# Side-chain preferences of a minibinder against an AbiEii/AbiGii family protein

The target is a nucleotidyl transferase of the AbiEii/AbiGii toxin family from the Terrabacteria group, possibly a single domain of it.

Target sequence: ECLVGVPAAVAVPCMTIPWQIAQKLHAVTAVLEEPKVNDRAHDLVDLQLLEGLLLDADLMPTRSACIAIFEARAQHPWPPRVATLPHWPLIYAGALEGLDHLELARTVDAAAQAVQRFVARIDRATKR

Starting 66-residue minibinder: SRESRLKEFSLEELREAFREFARRKSRKTGRSVEEERERYSDTYAILLLLYARQHGLPPEAVAPFL

In silico complex, binder last:
């Protein structure tokens, strides 16, 4: 749900948490065509924080958003493999600056593993 | 220390800490301060929501600090 009362010019979109998670999962796992290089390692920080905001929330809306976005983009499949790239440790360390007091993975590899587990939780959300 | 962690930023201090973070990133990367603020704007917005939850505030209370 959007933040009500935020001026439109200031609001970085009235995006729901499920939508933000889906977009960041797609972006951080994208394999780009050369010469483009995926530099989205900071999304691993955001994804860990967003999981914390969900607490015990129903993940079905998040699963639906993920499937929709991955299908619409049609670049790589849901669920993605969360891999890291060689230049990411410095990007991730920089994104962590000032966040030492939060429960965040300390290395980019641990963050990728945490986000991979989050992907699995989202994918299991459906009950038939 | 543990006490400094318990006396976390006020909302004004959190906003200034983010602005200082963006200035520091700008110096390290060569991107403008505005570019760095934009790059990390989602992280900052999420931190504001976490702050609100931790302090028992509604999300509307942090909106002025975006």
């Amino acid at each position: 749900e959007c933040l009500v009362g935020v001026p439109a010019a200031v609001a970085v979109p009235c995006m729901t948490i499920p939508w933000q998670i889906a977009q960041k999962l797609h972006a951080v796992t994208a394999v780009l065509e050369e010469p483009k290089v995926n530099d989205r390692a900071h999304d691993l920080v955001d994804l860990q924080l967003l999981e914390g905001l969900l607490l015990d929330a129903d993940l079905m809306p998040t699963r639906s958003a993920c499937i929709a976005i991955f299908e619409a983009r049609a670049q790589h499949p849901w669920p993605p493999r969360v891999a890291t790239l060689p230049h990411w440790p410095l990007i991730y360390a920089g994104a962590l600056e000032g966040l030492d007091h939060l429960e965040l993975a300390r290395t980019v590899d641990a963050a990728a593993q945490a986000v991979q587990r989050f992907v699995a939780r989202i994918d299991r959300a459906t009950k038939r | 220390s543990r006490e400094s962690r318990l006396k976390e930023f006020s909302l004004e201090e959190l906003r200034e800490a983010f602005r200082e973070f963006a200035r520091r990133k700008s110096r390290k990367t060569g991107r403008s301060v505005e570019e760095e603020r934009e790059r990390y704007s989602d992280t900052y917005a999420i931190l504001l929501l976490l702050y609100a939850r931790q302090h028992g505030l509604p999300p509307e209370a942090v909106a002025p600090f975006l």

The site centres on a target helix bearing D46, L49, L50 and L53, with target K24 nearby and a target loop that includes E97 to L104. All structures and binding effects described here are computed, not measured.

Each mutant is made from the best design so far, and its edits are carried forward only where stated. Residues belong to the binder unless labelled as the target's.

## Helix 2 and the central site

The first mutant combines K28L and D42E, at residues that form salt bridges with target E97 and K24, respectively. It is predicted to bind far worse. L28 loses its bridge, while E42 keeps its own but lies near target D43 as well as D46. Lost attraction, added repulsion or both may be responsible.

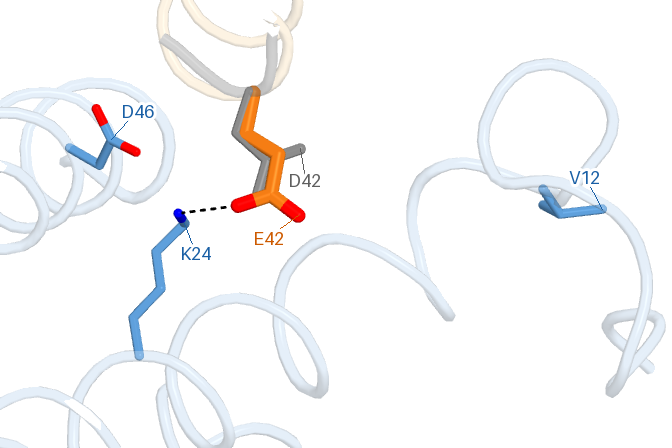
D42E, with the old side chain in gray, the new in orange, and target V12, K24 and D46 in blue. The close-ups each come from a single predicted structure, whose polar contacts are dashed; only those that persist from model to model count as bonds in the text.

L47P replaces a leucine resting against target L49 and L99. The variant is computed to be strongly affinity-lowering. No reliable bound arrangement emerges, plausibly because proline, lacking a backbone amide hydrogen, disrupts helix 2.

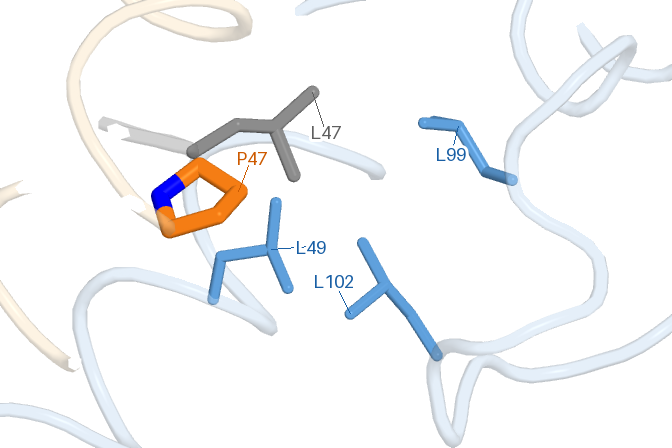
L47P beside target L49, L99 and L102.

I46F changes a residue contacting target D46, L49 and L50, and L66E changes the unengaged C terminus. The modelled binder holds on more loosely than the best design so far. F46 additionally reaches target Q20, K24 and L53, and E66 stays free, so the contacts do not explain the decline.

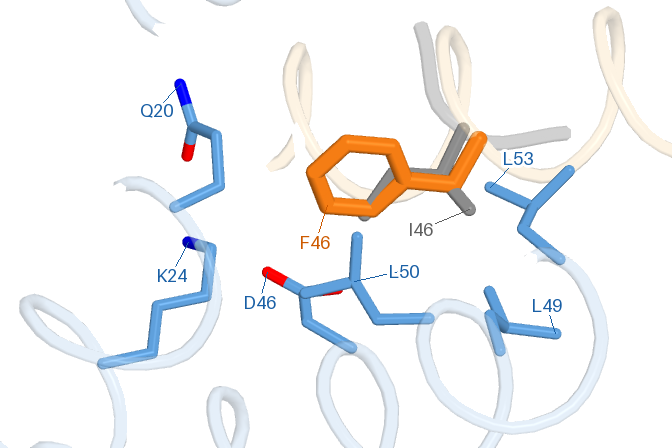
I46F among target Q20, K24, D46, L49, L50 and L53.

E8Q and S41T alter loop and helix 2 positions with no lasting target contact. Versus the best design so far, the mutant is expected to bind about equally well. The binder shifts, but neither new side chain engages the target, which may explain the tolerance.

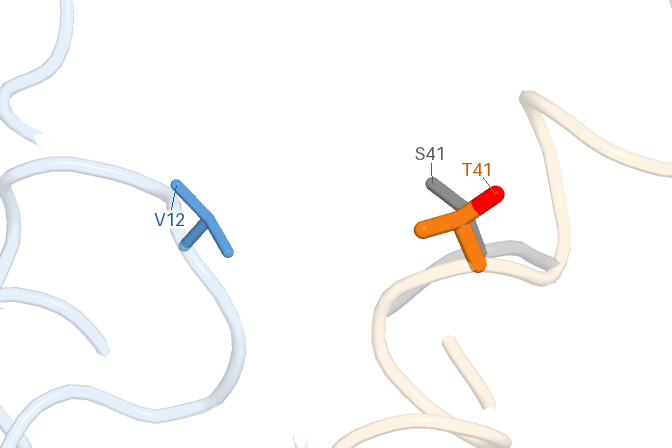
S41T near target V12.

S41L, at that same free position, accompanies L50Q, which replaces a leucine lying against target L49 and L53. Predicted binding is much worse. L41 meets target A9, and Q50 touches target L53 and hydrogen-bonds to the backbone of target L49. The binder moves, and R53 leaves target L55. A polar amide may be a poor substitute on this leucine patch.

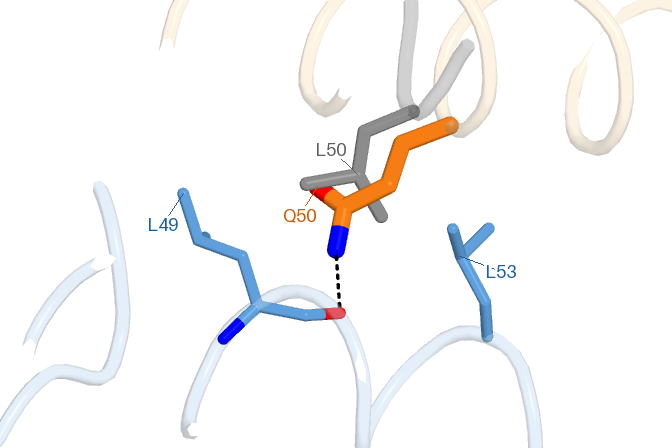
L50Q against target L49 and L53.

## The N-terminal loop and the flanks of helix 2

S4F puts an aromatic ring at a loop position with no stable target partner. It is modelled as affinity-enhancing and is carried forward. F4 lies against target G98 and L99 and forms backbone hydrogen bonds with target G98 and H101, suggesting that the ring helps fasten the two loops together.

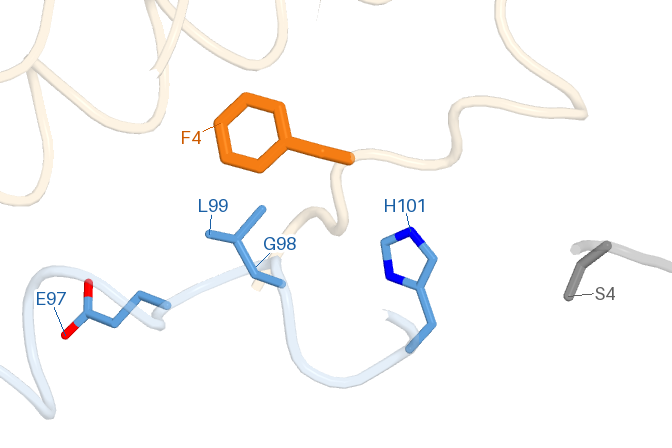
S4F with target E97, G98, L99 and H101, the old binder overlaid on the new pose.

D42I removes the charge paired with target K24, while R53V replaces an arginine that hydrogen-bonds to the target G52 backbone and contacts target L53 and L55. The binder is predicted to hold on far more loosely. I42 touches target V12 and K24 without a salt bridge, and V53 only grazes target L53. Either lost polar link could matter.

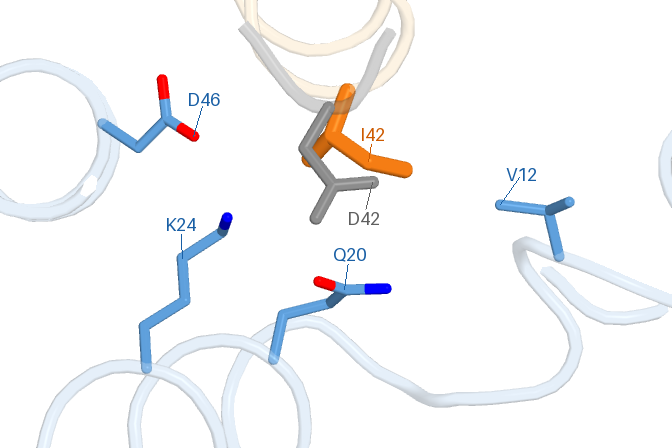
D42I near target V12, Q20, K24 and D46.

R53Y replaces the same arginine, alongside A63M at a free position in helix 3. Versus the best design so far, computed binding is far worse. Y53 merely brushes target L53, as M63 does target V6. Tyrosine seems unable to reproduce arginine's reach to the target backbone, although its effect is not isolated.

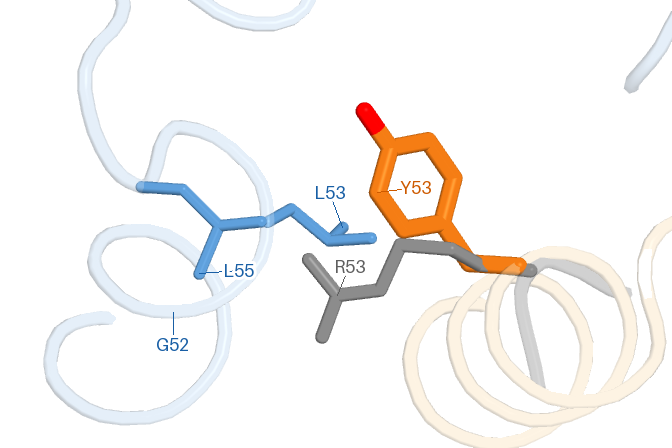
R53Y beside target G52, L53 and L55.

Y40W and L50E change residues that contact target A95 and the target L49/L53 pair, respectively. This variant is expected to bind much worse. W40 retains target A95, but E50 keeps only target L53, and F21, L47 and R53 each lose an interaction. Placing a carboxylate among leucines is a likely cost.

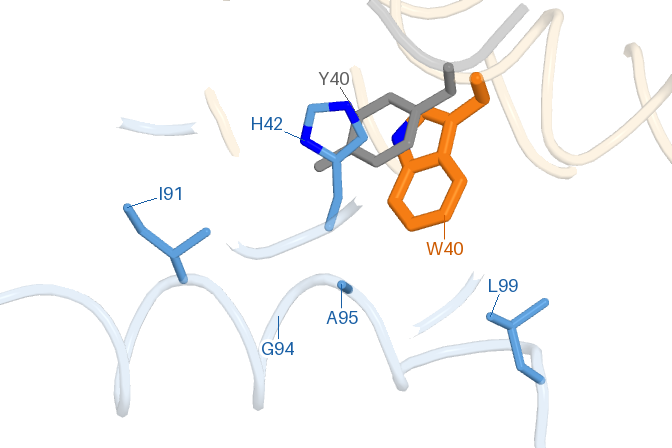
Y40W among target H42, I91, G94, A95 and L99.

F4I removes the ring on target G98 and L99, and R5F replaces an arginine now skimming target H101. The pair is predicted to lower affinity. F5 settles against target H101, but I4 scarcely reaches target G98 and the backbone hydrogen bonds disappear, losses that may outweigh the gain.

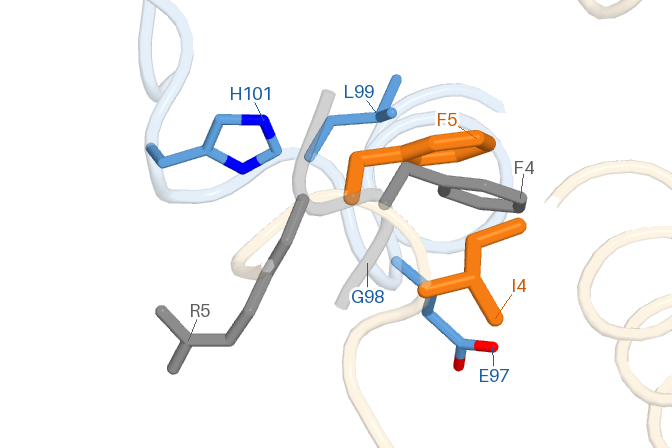
F4I and R5F with target E97, G98, L99 and H101.

S1M changes the free N terminus, and R53K the arginine at target G52, L53 and L55. The modelled binder holds on about as tightly as the best design so far. M1 contacts target E97, and K53 hydrogen-bonds to the target L53 backbone. Another long, positively charged donor may suffice here, unless M1 masks a loss.

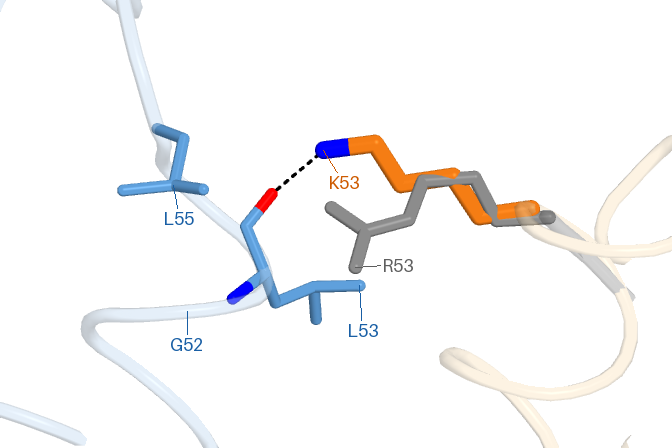
R53K beside target G52, L53 and L55.

## The hydrophobic centre and its rim

I46T alters the isoleucine on target D46, L49 and L50, together with L66V at the free C terminus. Against the best design so far, predicted binding is far worse. T46 keeps both target leucines but loses target D46, and L47 leaves target L99. Reduced nonpolar packing at the centre may outweigh new contacts by F4 and between V66 and target V10.

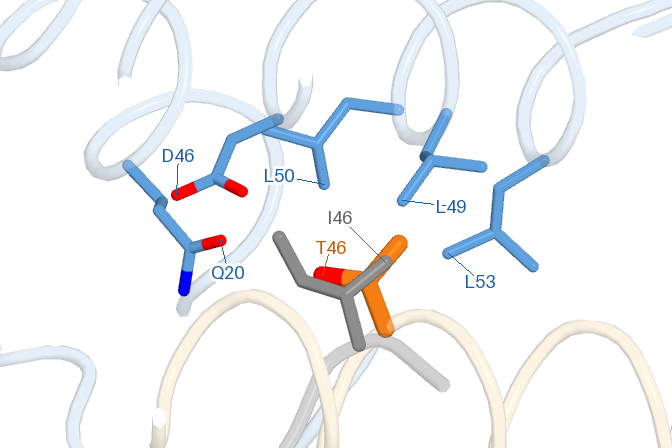
I46T among target Q20, D46, L49, L50 and L53.

F4K replaces the ring on target G98 and L99, and L49H a leucine touching target L53. The variant binds worse in the prediction. H49 still meets target L53, whereas K4 only brushes target H101, and R53 loses its bond to target G52. Losing the loop anchor is a plausible contributor.

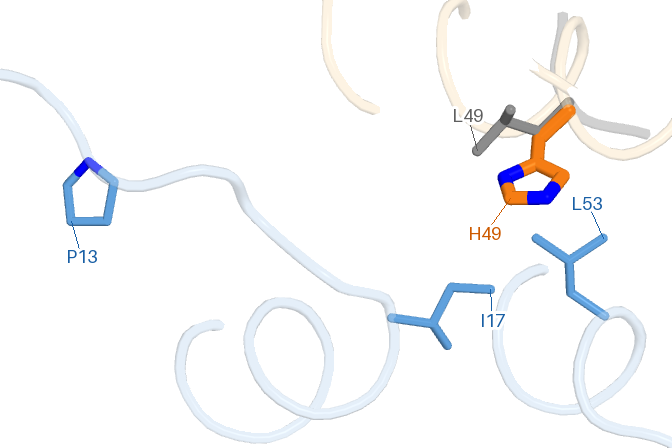
L49H near target P13, I17 and L53.

L47M exchanges a leucine now resting on target L99. It is computed to be strongly affinity-lowering. M47 reaches target L99 and L102, the binder repositions, and F4 gains target L49 and L102. These contacts leave the drop unexplained, though leucine's branched shape may matter.

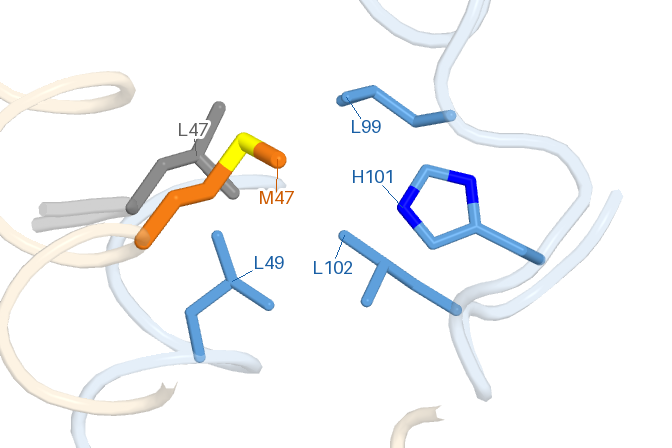
L47M with target L49, L99, H101 and L102.

R39S shortens the arginine bridging to target D39. The binder is expected to hold on more loosely. S39 makes only glancing contact with target H42, so the missing salt bridge is the likely cause.

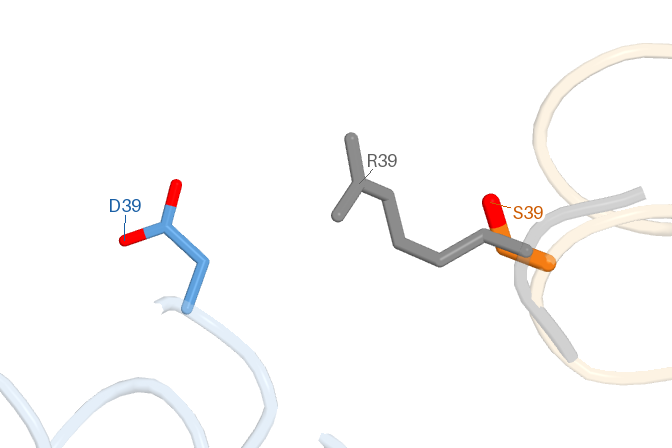
R39S opposite target D39.

F4H puts a smaller, more polar ring in place of the one on target G98 and L99. Versus the best design so far, modelled binding is worse. H4 has no persistent target contact and L47 leaves target L99, although R2 gains target H101. With the isoleucine and lysine mutants, this suggests a preference for a large nonpolar ring.

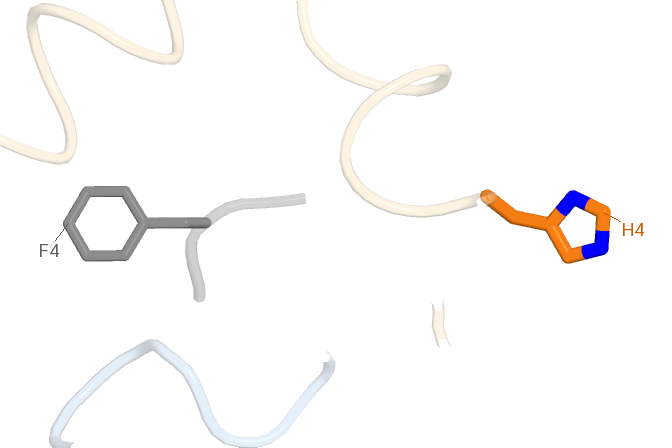
F4H, with the old binder overlaid on the new pose.

## Helix 1, the N terminus and the target loops

A17W and K25Q edit helix 1, where A17 is unengaged and K25 grazes target G94 and E97. The variant is predicted to bind better, and both edits are carried forward. W17 covers target G98 and L99, and Q25 hydrogen-bonds to the target G94 backbone. Glycines leave backbone accessible to rings and amides, so either edit could help.

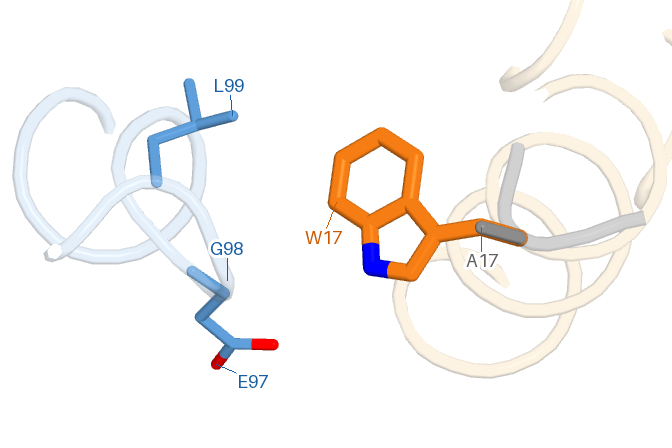
A17W beside target E97, G98 and L99.

F21A removes a helix 1 ring touching target A95, while I46T again changes the residue on target D46, L49 and L50. The pair is modelled as affinity-lowering. A21 loses contact, T46 leaves target D46, and the binder shifts, with F4 gaining target Q48, L49 and E103. Both edits remove nonpolar surface, which probably weakens packing.

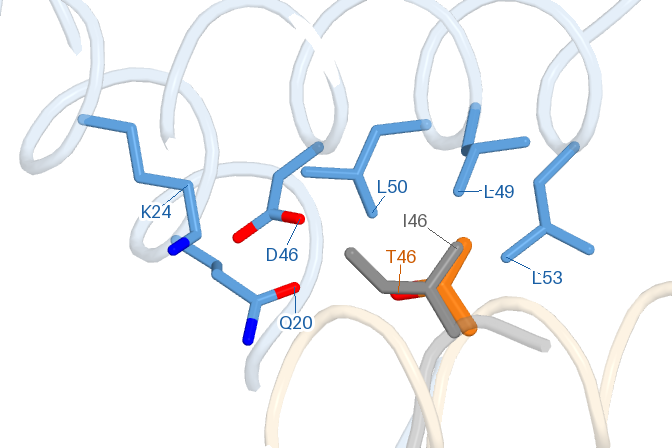
I46T with target Q20, K24, D46, L49, L50 and L53.

S1M and E8W alter two N-terminal loop residues without lasting target contacts. The binder is predicted to hold on more tightly than the best design so far, and both edits are kept. M1 and E3 meet target L55, W8 lies against target H101, and F4 gains target Q48 and L49. Broader packing by the loop may explain the gain, though neither edit is tested alone.

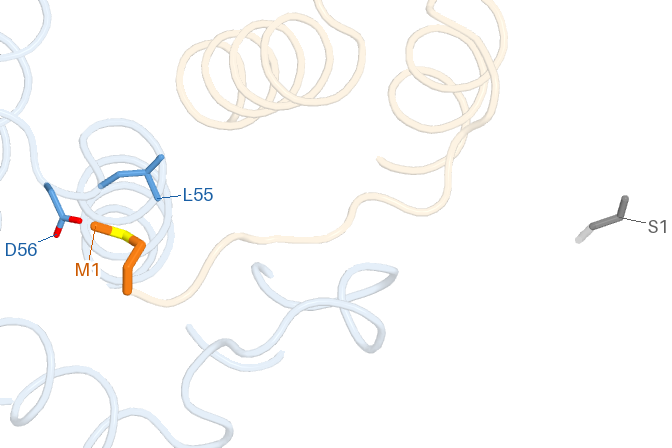
S1M near target L55 and D56, the old binder overlaid on the new pose.

## The whole interface

The overall best design carries S1M, S4F, E8W, A17W and K25Q. It is predicted to bind far better than the starting design, with a confidently modelled interface.

Final sequence: MREFRLKWFSLEELREWFREFARRQSRKTGRSVEEERERYSDTYAILLLLYARQHGLPPEAVAPFL

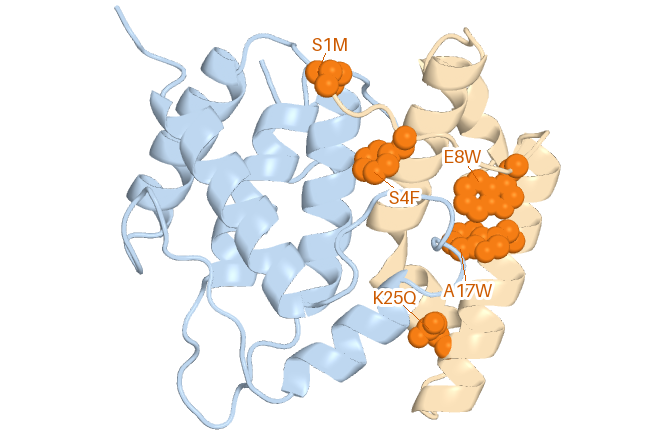
The final complex, with the target pale blue, the binder pale orange and side chains that differ from the start as orange spheres.

The predictions favor an aliphatic face on helix 2, with I46, L47, L49 and L50 covering target L49, L50 and L53. Around it, they favor retaining complementary charges: R39 for target D39, D42 for target K24, and R24 and K28 for target E97. Position 53 appears to suit arginine or lysine, which can hydrogen-bond to the target backbone.

The computed gains come from the periphery. The favored combination has F4, which ends up against target Q48, L49, G52 and L102 to L104, along with W17 on target G98 and L99, Q25 at target G94, W8 on target H101 and M1 on target L55.

The predictions disfavor proline or methionine at 47, serine at 39 and histidine at 4. Less directly, paired edits argue against polar residues at 46 or 50, phenylalanine at 46, isoleucine or lysine at 4, valine or tyrosine at 53, and removing the charges at 28 or 42.